# Fitting a minibinder to a PpiC domain-containing protein

How does a small helical protein cover a patch of aromatic rings while also accommodating the charges around it? Nonpolar surfaces favor close packing away from water, whereas charged groups need either water or a partner. Our target, a PpiC domain-containing protein from Streptosporangiaceae, presents both at one site.

The target sequence, possibly one domain of the protein: MWKDTSRYLGELLIWEIEDYLCAQASRPDRARVAFIRLAGRGEAEAVAADLEAGGSFYAAAKRAQSLGMTLPGEMFGVVTREECPEVFEAVPGTTFPPVPEGDGFLILRLVAFES

The starting minibinder, 85 residues long: SLSPAEEQEAINEKRKEIAELQKKIAATKSSDKLIFYNVEIIELALQIDDKEIIKKSKERILEIMKKDPAARAFFQEVEEALGKL

Predicted structure:
Amino acid sequence: MWKDTSRYLGELLIWEIEDYLCAQASRPDRARVAFIRLAGRGEAEAVAADLEAGGSFYAAAKRAQSLGMTLPGEMFGVVTREECPEVFEAVPGTTFPPVPEGDGFLILRLVAFES
Amino acid sequence: SLSPAEEQEAINEKRKEIAELQKKIAATKSSDKLIFYNVEIIELALQIDDKEIIKKSKERILEIMKKDPAARAFFQEVEEALGKL
């Protein structure tokens, strides 16, 4: 759909094509992520609140582990855009709200995009 | 208090844990996992006062951070703590 009445040959179409091509070239499909897996909702909400207050993700993960609040699993991984599309709409350093996963809750942080 | 034999057995168990972490290190290329496993090694090495292992794992972490700024940023408090060693 054409969004304005500018001329087909105008500079506006050229810029739209260039913006489209630029966006395609910088569209990562893989992301490095970190996880905290928590056994209960209360624990997950407490860790999430600490992180929203500016707490360190790594320190929060280690504290939760030392207090026996975590479930087993790898702390680091790589996800694809197909698996976690919302991750690819965020900036590195974003920590996501807790979501239910299995018998517990998952808190995810975007470490970096891979290209 | 622990007897000398019990103390040595506790040290041996921690050395076994360090060896298992070294196997995990050899099995991955992930900067994030490599830093994490080396931090766990340092924690164990501190408990047994193994200065050579502490030094080697610290050097490995810092080398990875130089090559991977995103990992360095994620682990910034680790870098600060290692600066005190």

On the target, F57, Y58 and K62 lie in a helix, while R32, A34, F76, R109 and V111 lie in strands, and S56, E74 and M75 in loops. The binder meets them mainly with its second and fourth helices.

All structures and binding effects here are computed estimates that only experiments could confirm. Each mutant carries one substitution and is compared with the incumbent, the best design so far.

## The near end of helix 2

Q: What happens when D32M replaces an aspartate in the binder's helix 2 with methionine?

A: The mutant ranks better and becomes the incumbent. The aspartate forms a salt bridge with target R32 and packs against target F76. Methionine gives up the bridge, stays on F76 and also reaches target V111. A flexible nonpolar chain seems to suit these greasy neighbors well enough to repay the lost charge pair.

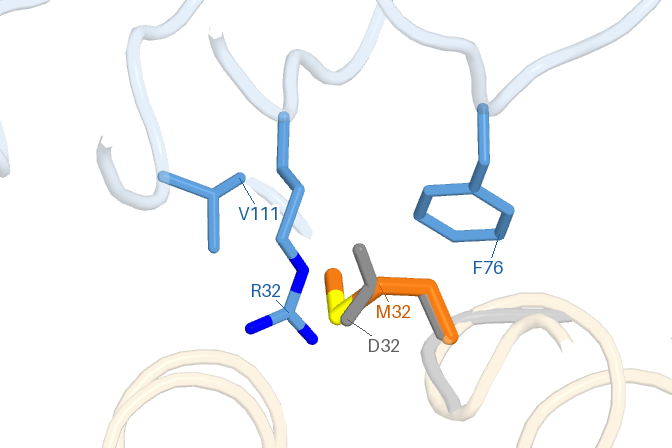
Close-up of D32M near target R32, F76 and V111, with the old side chain gray, the new one orange and target residues blue. The close-ups each come from a single predicted structure, whose polar contacts are dashed; the text goes by what most predictions agree on, which may be fewer bonds.

Q: How does K33N, at the next binder position, fare?

A: It ranks far worse. Lysine does two jobs here, lying against target F76 and pairing its positive tip with target E74. The short, neutral asparagine still touches the ring but loses the salt bridge, which probably explains much of the drop.

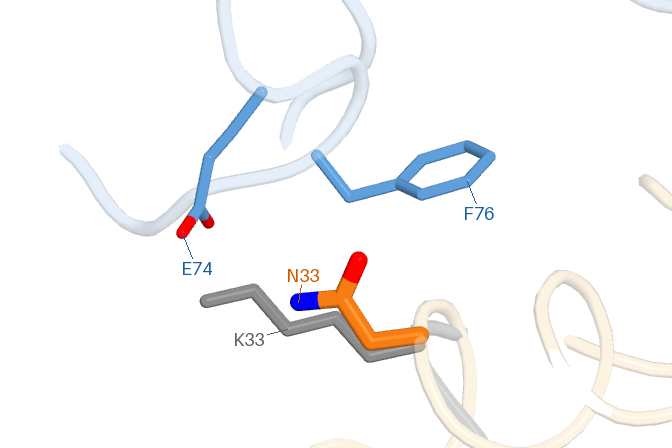
Close-up of K33N with target E74 and F76.

Q: And K33Q, with an amide one carbon longer?

A: This mutant ranks worse, so lysine stays. Glutamine also packs on target F76 without bridging to target E74. Its extra length may preserve more of lysine's fit than asparagine does, but it cannot supply the charge.

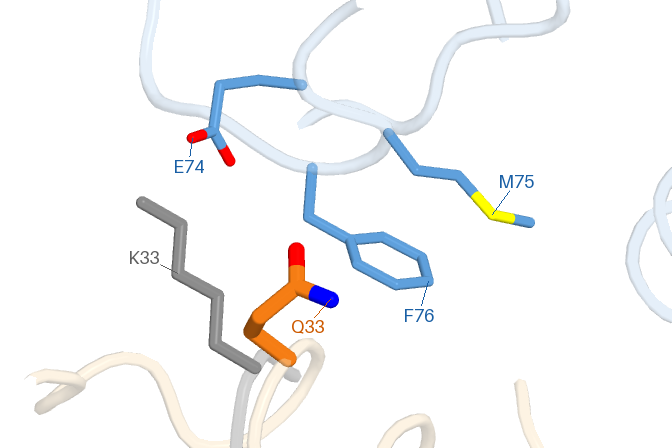
Close-up of K33Q with target E74, M75 and F76.

## Helices 3 and 4

Q: What does F75L, exchanging phenylalanine for leucine in the binder's helix 4, do?

A: The ranking is far worse. In the incumbent, binder F75 nestles against the rings of target Y58 and F76. The mutant cannot be placed on the target with confidence, so its contacts are unknown. Leucine is hydrophobic too, which suggests that the size or flat shape of the ring matters.

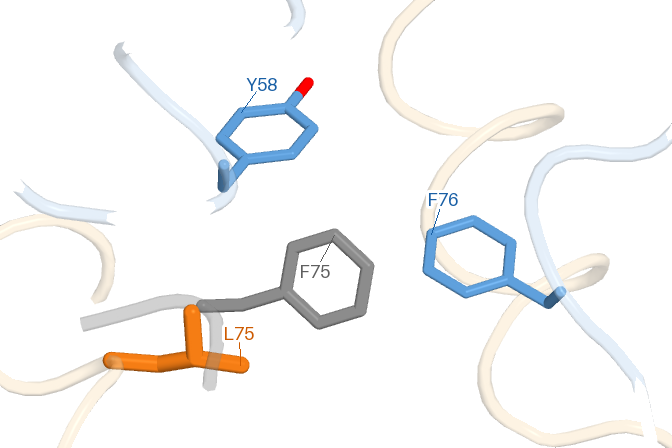
Close-up of F75L, drawn on the incumbent's pose, with target Y58 and F76.

Q: Where does S57H, in the binder's helix 3, leave the design?

A: It ranks better, and the histidine joins M32 in the incumbent. Neither the serine nor its replacement makes a lasting contact with the target. An effect on the binder's own fold is possible, but the contacts do not explain the gain.

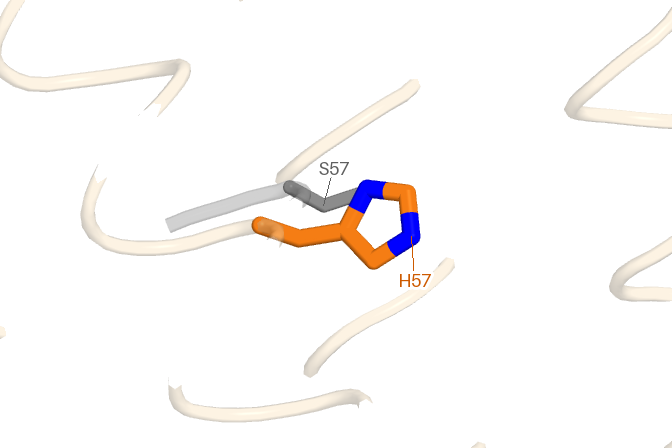
Close-up of S57H, with no target residue near enough to be drawn.

Q: What follows from F74M in the binder's helix 4?

A: The mutant ranks far worse. Binder F74 sits among target A34, F57, Y58, F76, R109 and V111, spanning the helical and strand sides of the site. With methionine, no reliable pose emerges. A slender, flexible chain probably cannot fill this space as a rigid ring does.

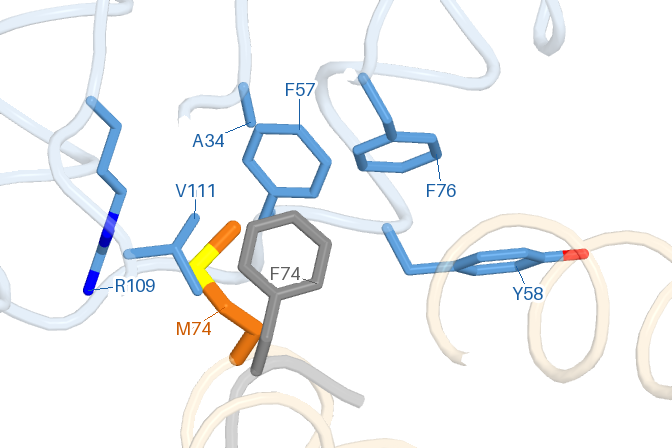
Close-up of F74M with target A34, F57, Y58, F76, R109 and V111.

## Around target K62, R32 and F76

Q: How does the design respond to E43S, further along the binder's helix 2?

A: It ranks far worse. The glutamate forms a salt bridge with target K62, whereas serine makes no steady contact. Binder F74 also loses its packing on target Y58 and R109. This peripheral charge pair may therefore help hold the center of the interface in position.

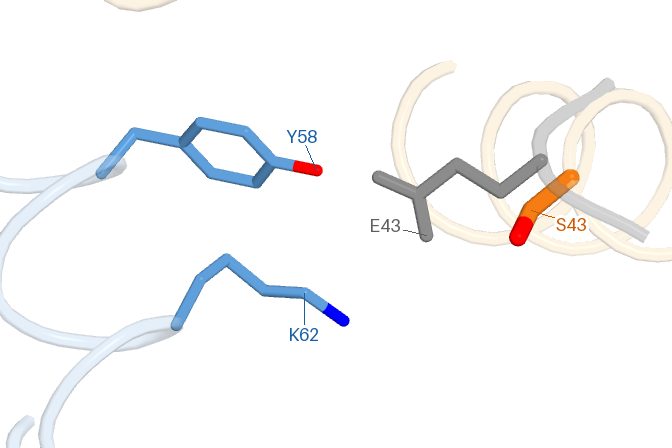
Close-up of E43S with target Y58 and K62.

Q: What about A71Q, which lengthens a side chain in the binder's helix 4?

A: Far worse is the result. The alanine only grazes target R32, and the glutamine mutant has no dependable placement. A light contact does not guarantee spare room: the larger, polar side chain may crowd the approach to the target's strands.

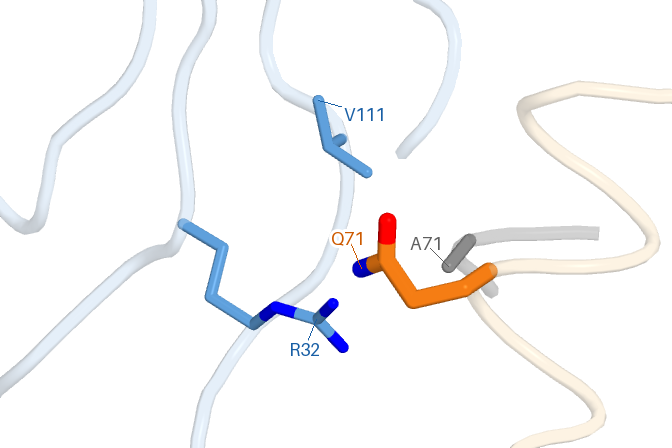
Close-up of A71Q, drawn on the incumbent's pose, with target R32 and V111.

Q: What comes of K33A, leaving only a methyl group at this helix 2 position of the binder?

A: The mutant ranks far worse. The bridge to target E74 disappears, contact with target F76 dwindles, and binder F74 no longer packs on target R109. Together with the two amides, this suggests that lysine contributes both reach and charge.

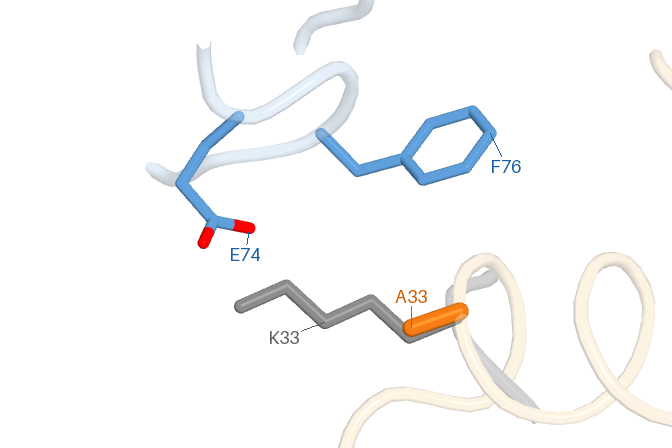
Close-up of K33A with target E74 and F76.

Q: How does F36H, trading one ring for another in the binder's helix 2, compare?

A: It ranks better and is carried forward with M32 and H57. Phenylalanine packs against target Y58, M75 and F76. Histidine keeps that packing and adds a hydrogen bond to Y58, while binder V39 now rests on the same tyrosine. The likely advantage is a ring that remains flat while offering a polar partner.

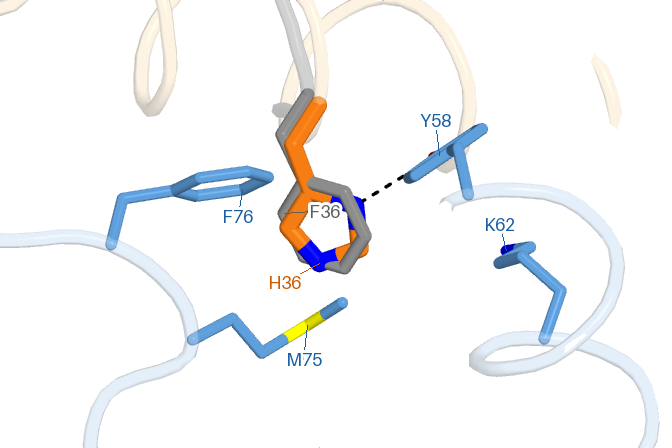
Close-up of F36H with target Y58, K62, M75 and F76.

## Helix 4 and the surface beside target S56

Q: What is the effect of E77L in the binder's helix 4?

A: The design ranks far worse. Glutamate lies against target S56 and hydrogen-bonds to it. Leucine's side chain cannot make that bond, and the mutant's pose is uncertain. This edge of the site appears to favor a polar group.

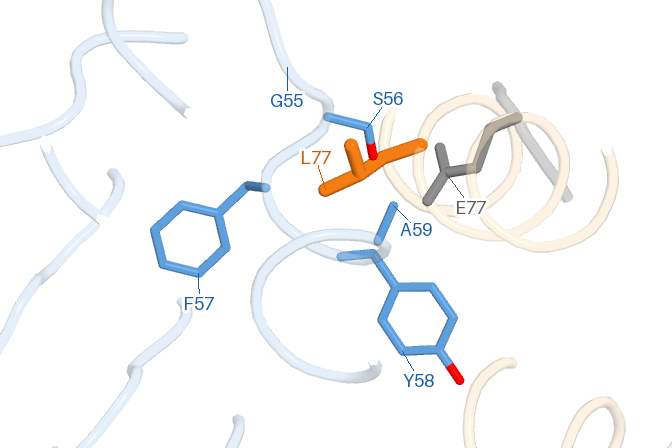
Close-up of E77L, drawn on the incumbent's pose, with target S56 and its neighbors G55, F57, Y58 and A59.

Q: And E77D, a shorter acid at the same binder position?

A: It ranks about the same, and the incumbent keeps its glutamate. Aspartate preserves both the hydrogen bond and the packing with target S56. Set beside leucine, this suggests that the carboxylate matters more than the exact chain length.

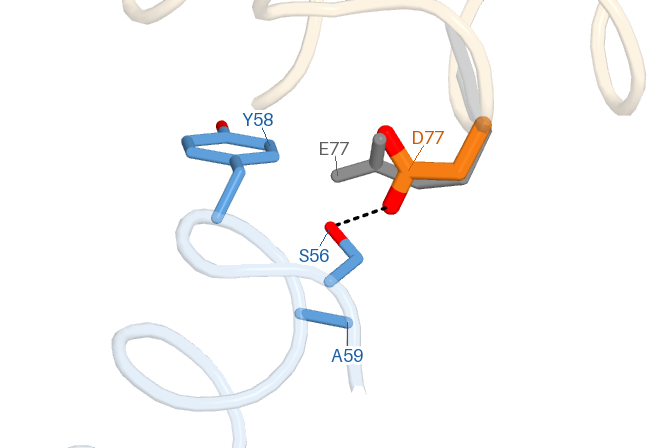
Close-up of E77D with target S56, Y58 and A59.

Q: What does F74P do in the binder's helix 4?

A: This mutant ranks far worse, and no trustworthy complex is predicted. Proline removes the ring that lies between target F57, Y58 and the strands. It also lacks the backbone amide hydrogen that helices use, so distortion may add to the loss of packing.

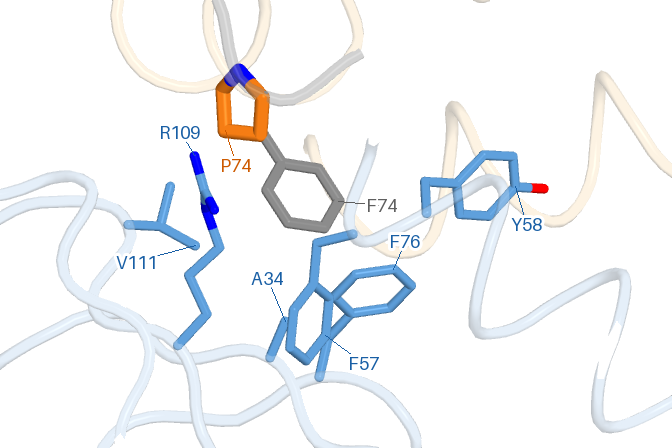
Close-up of F74P, drawn on the incumbent's pose, with target A34, F57, Y58, F76, R109 and V111.

Q: How does F75M, next door on the binder, turn out?

A: It ranks far worse. Like leucine, methionine leaves the binder without a convincing pose. Neither a branched nor a straight nonpolar chain replaces phenylalanine against target Y58 and F76, which points to a preference for aromatic packing.

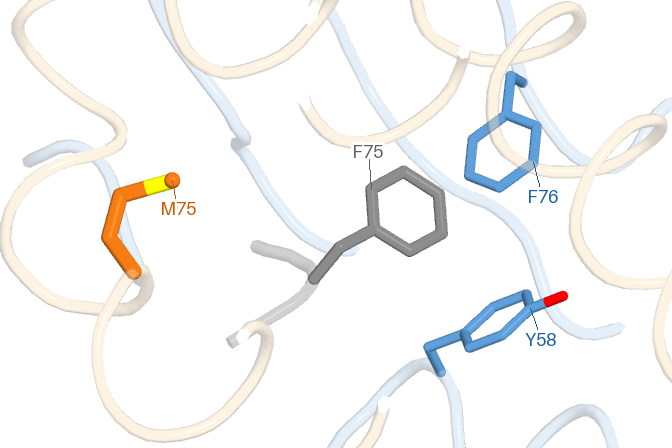
Close-up of F75M, drawn on the incumbent's pose, with target Y58 and F76.

## Along helix 2

Q: What does S31E, adding an acid to the binder's helix 2, change?

A: The ranking holds about level, and serine stays. Both residues merely brush target R32, and the glutamate forms no salt bridge. Binder M32 gains packing on that arginine, while binder E77 loses its hydrogen bond to target S56. These shifts may offset each other.

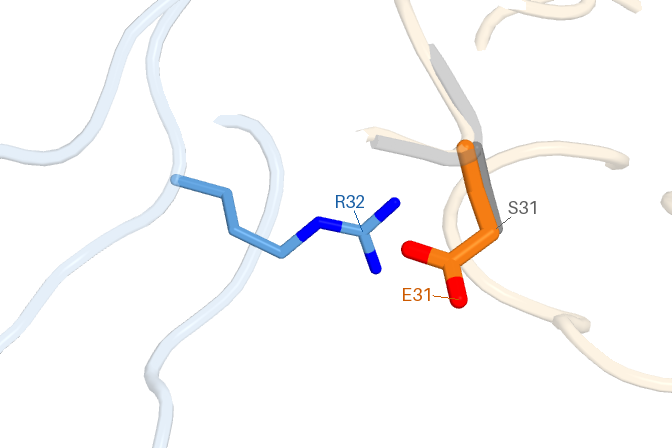
Close-up of S31E with target R32.

Q: What happens with V39E, which puts an acid two turns further along the binder's helix?

A: The mutant ranks far worse. Valine packs on target Y58, whereas glutamate hydrogen-bonds to that tyrosine and forms a salt bridge with target K62. Those attractive contacts do not explain the drop. Perhaps they cannot repay the lost nonpolar packing and the cost of drawing a charge out of water, close to binder E40 and E43.

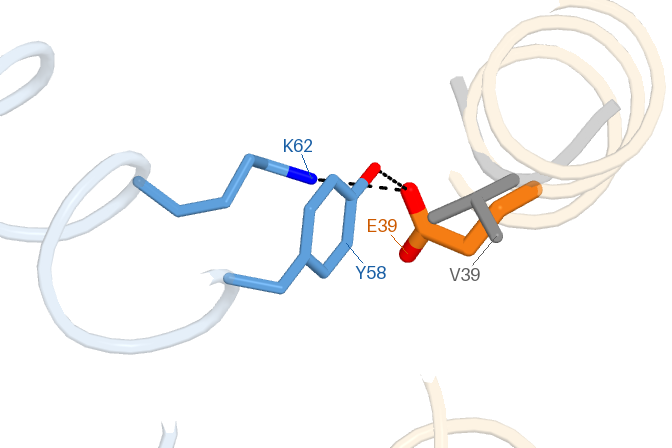
Close-up of V39E with target Y58 and K62.

## What this target wants

The best design carries D32M, S57H and F36H. It ranks far better than the start, and its interface is predicted with confidence.

Its sequence: SLSPAEEQEAINEKRKEIAELQKKIAATKSSMKLIHYNVEIIELALQIDDKEIIKKHKERILEIMKKDPAARAFFQEVEEALGKL

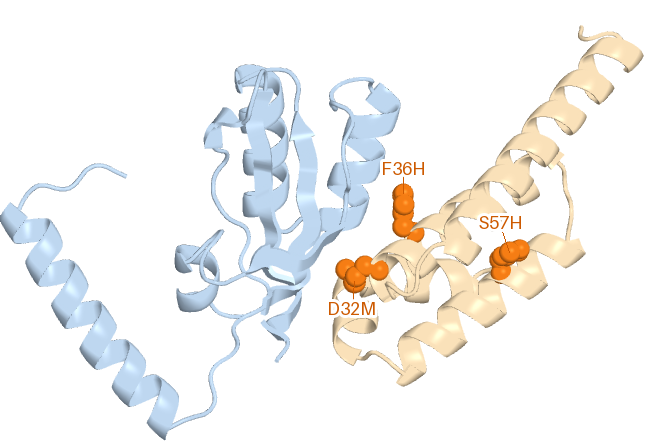
The final complex, with the target pale blue, the binder pale orange and the side chains that differ from the start as orange spheres.

At the center, the predictions favor phenylalanine at binder positions 74 and 75, against target Y58 and F76. Binder M32 adds nonpolar cover over target F76 and V111, and binder V39 and V78 rest on target Y58. At binder position 36, they favor a ring that both packs and hydrogen-bonds to that tyrosine. Binder H57 is preferred to serine for reasons the interface does not reveal.

Around the rim, the modelled binder matches the target's charges: its K33 pairs with target E74, its E40 and E43 with target K62, and its D68 with target R32. Of these binder residues, only K33 and E43 are tested by substitution, and both appear important. Either acid serves at binder position 77, beside target S56.

The predictions argue against replacing the binder's central phenylalanines with nonaromatic residues, neutralizing its K33 or E43, putting glutamine at its small A71, or placing leucine at position 77. They also caution against adding charge pairs for their own sake: at binder positions 32 and 39, the nonpolar side chain ranks better than the acid that forms a salt bridge.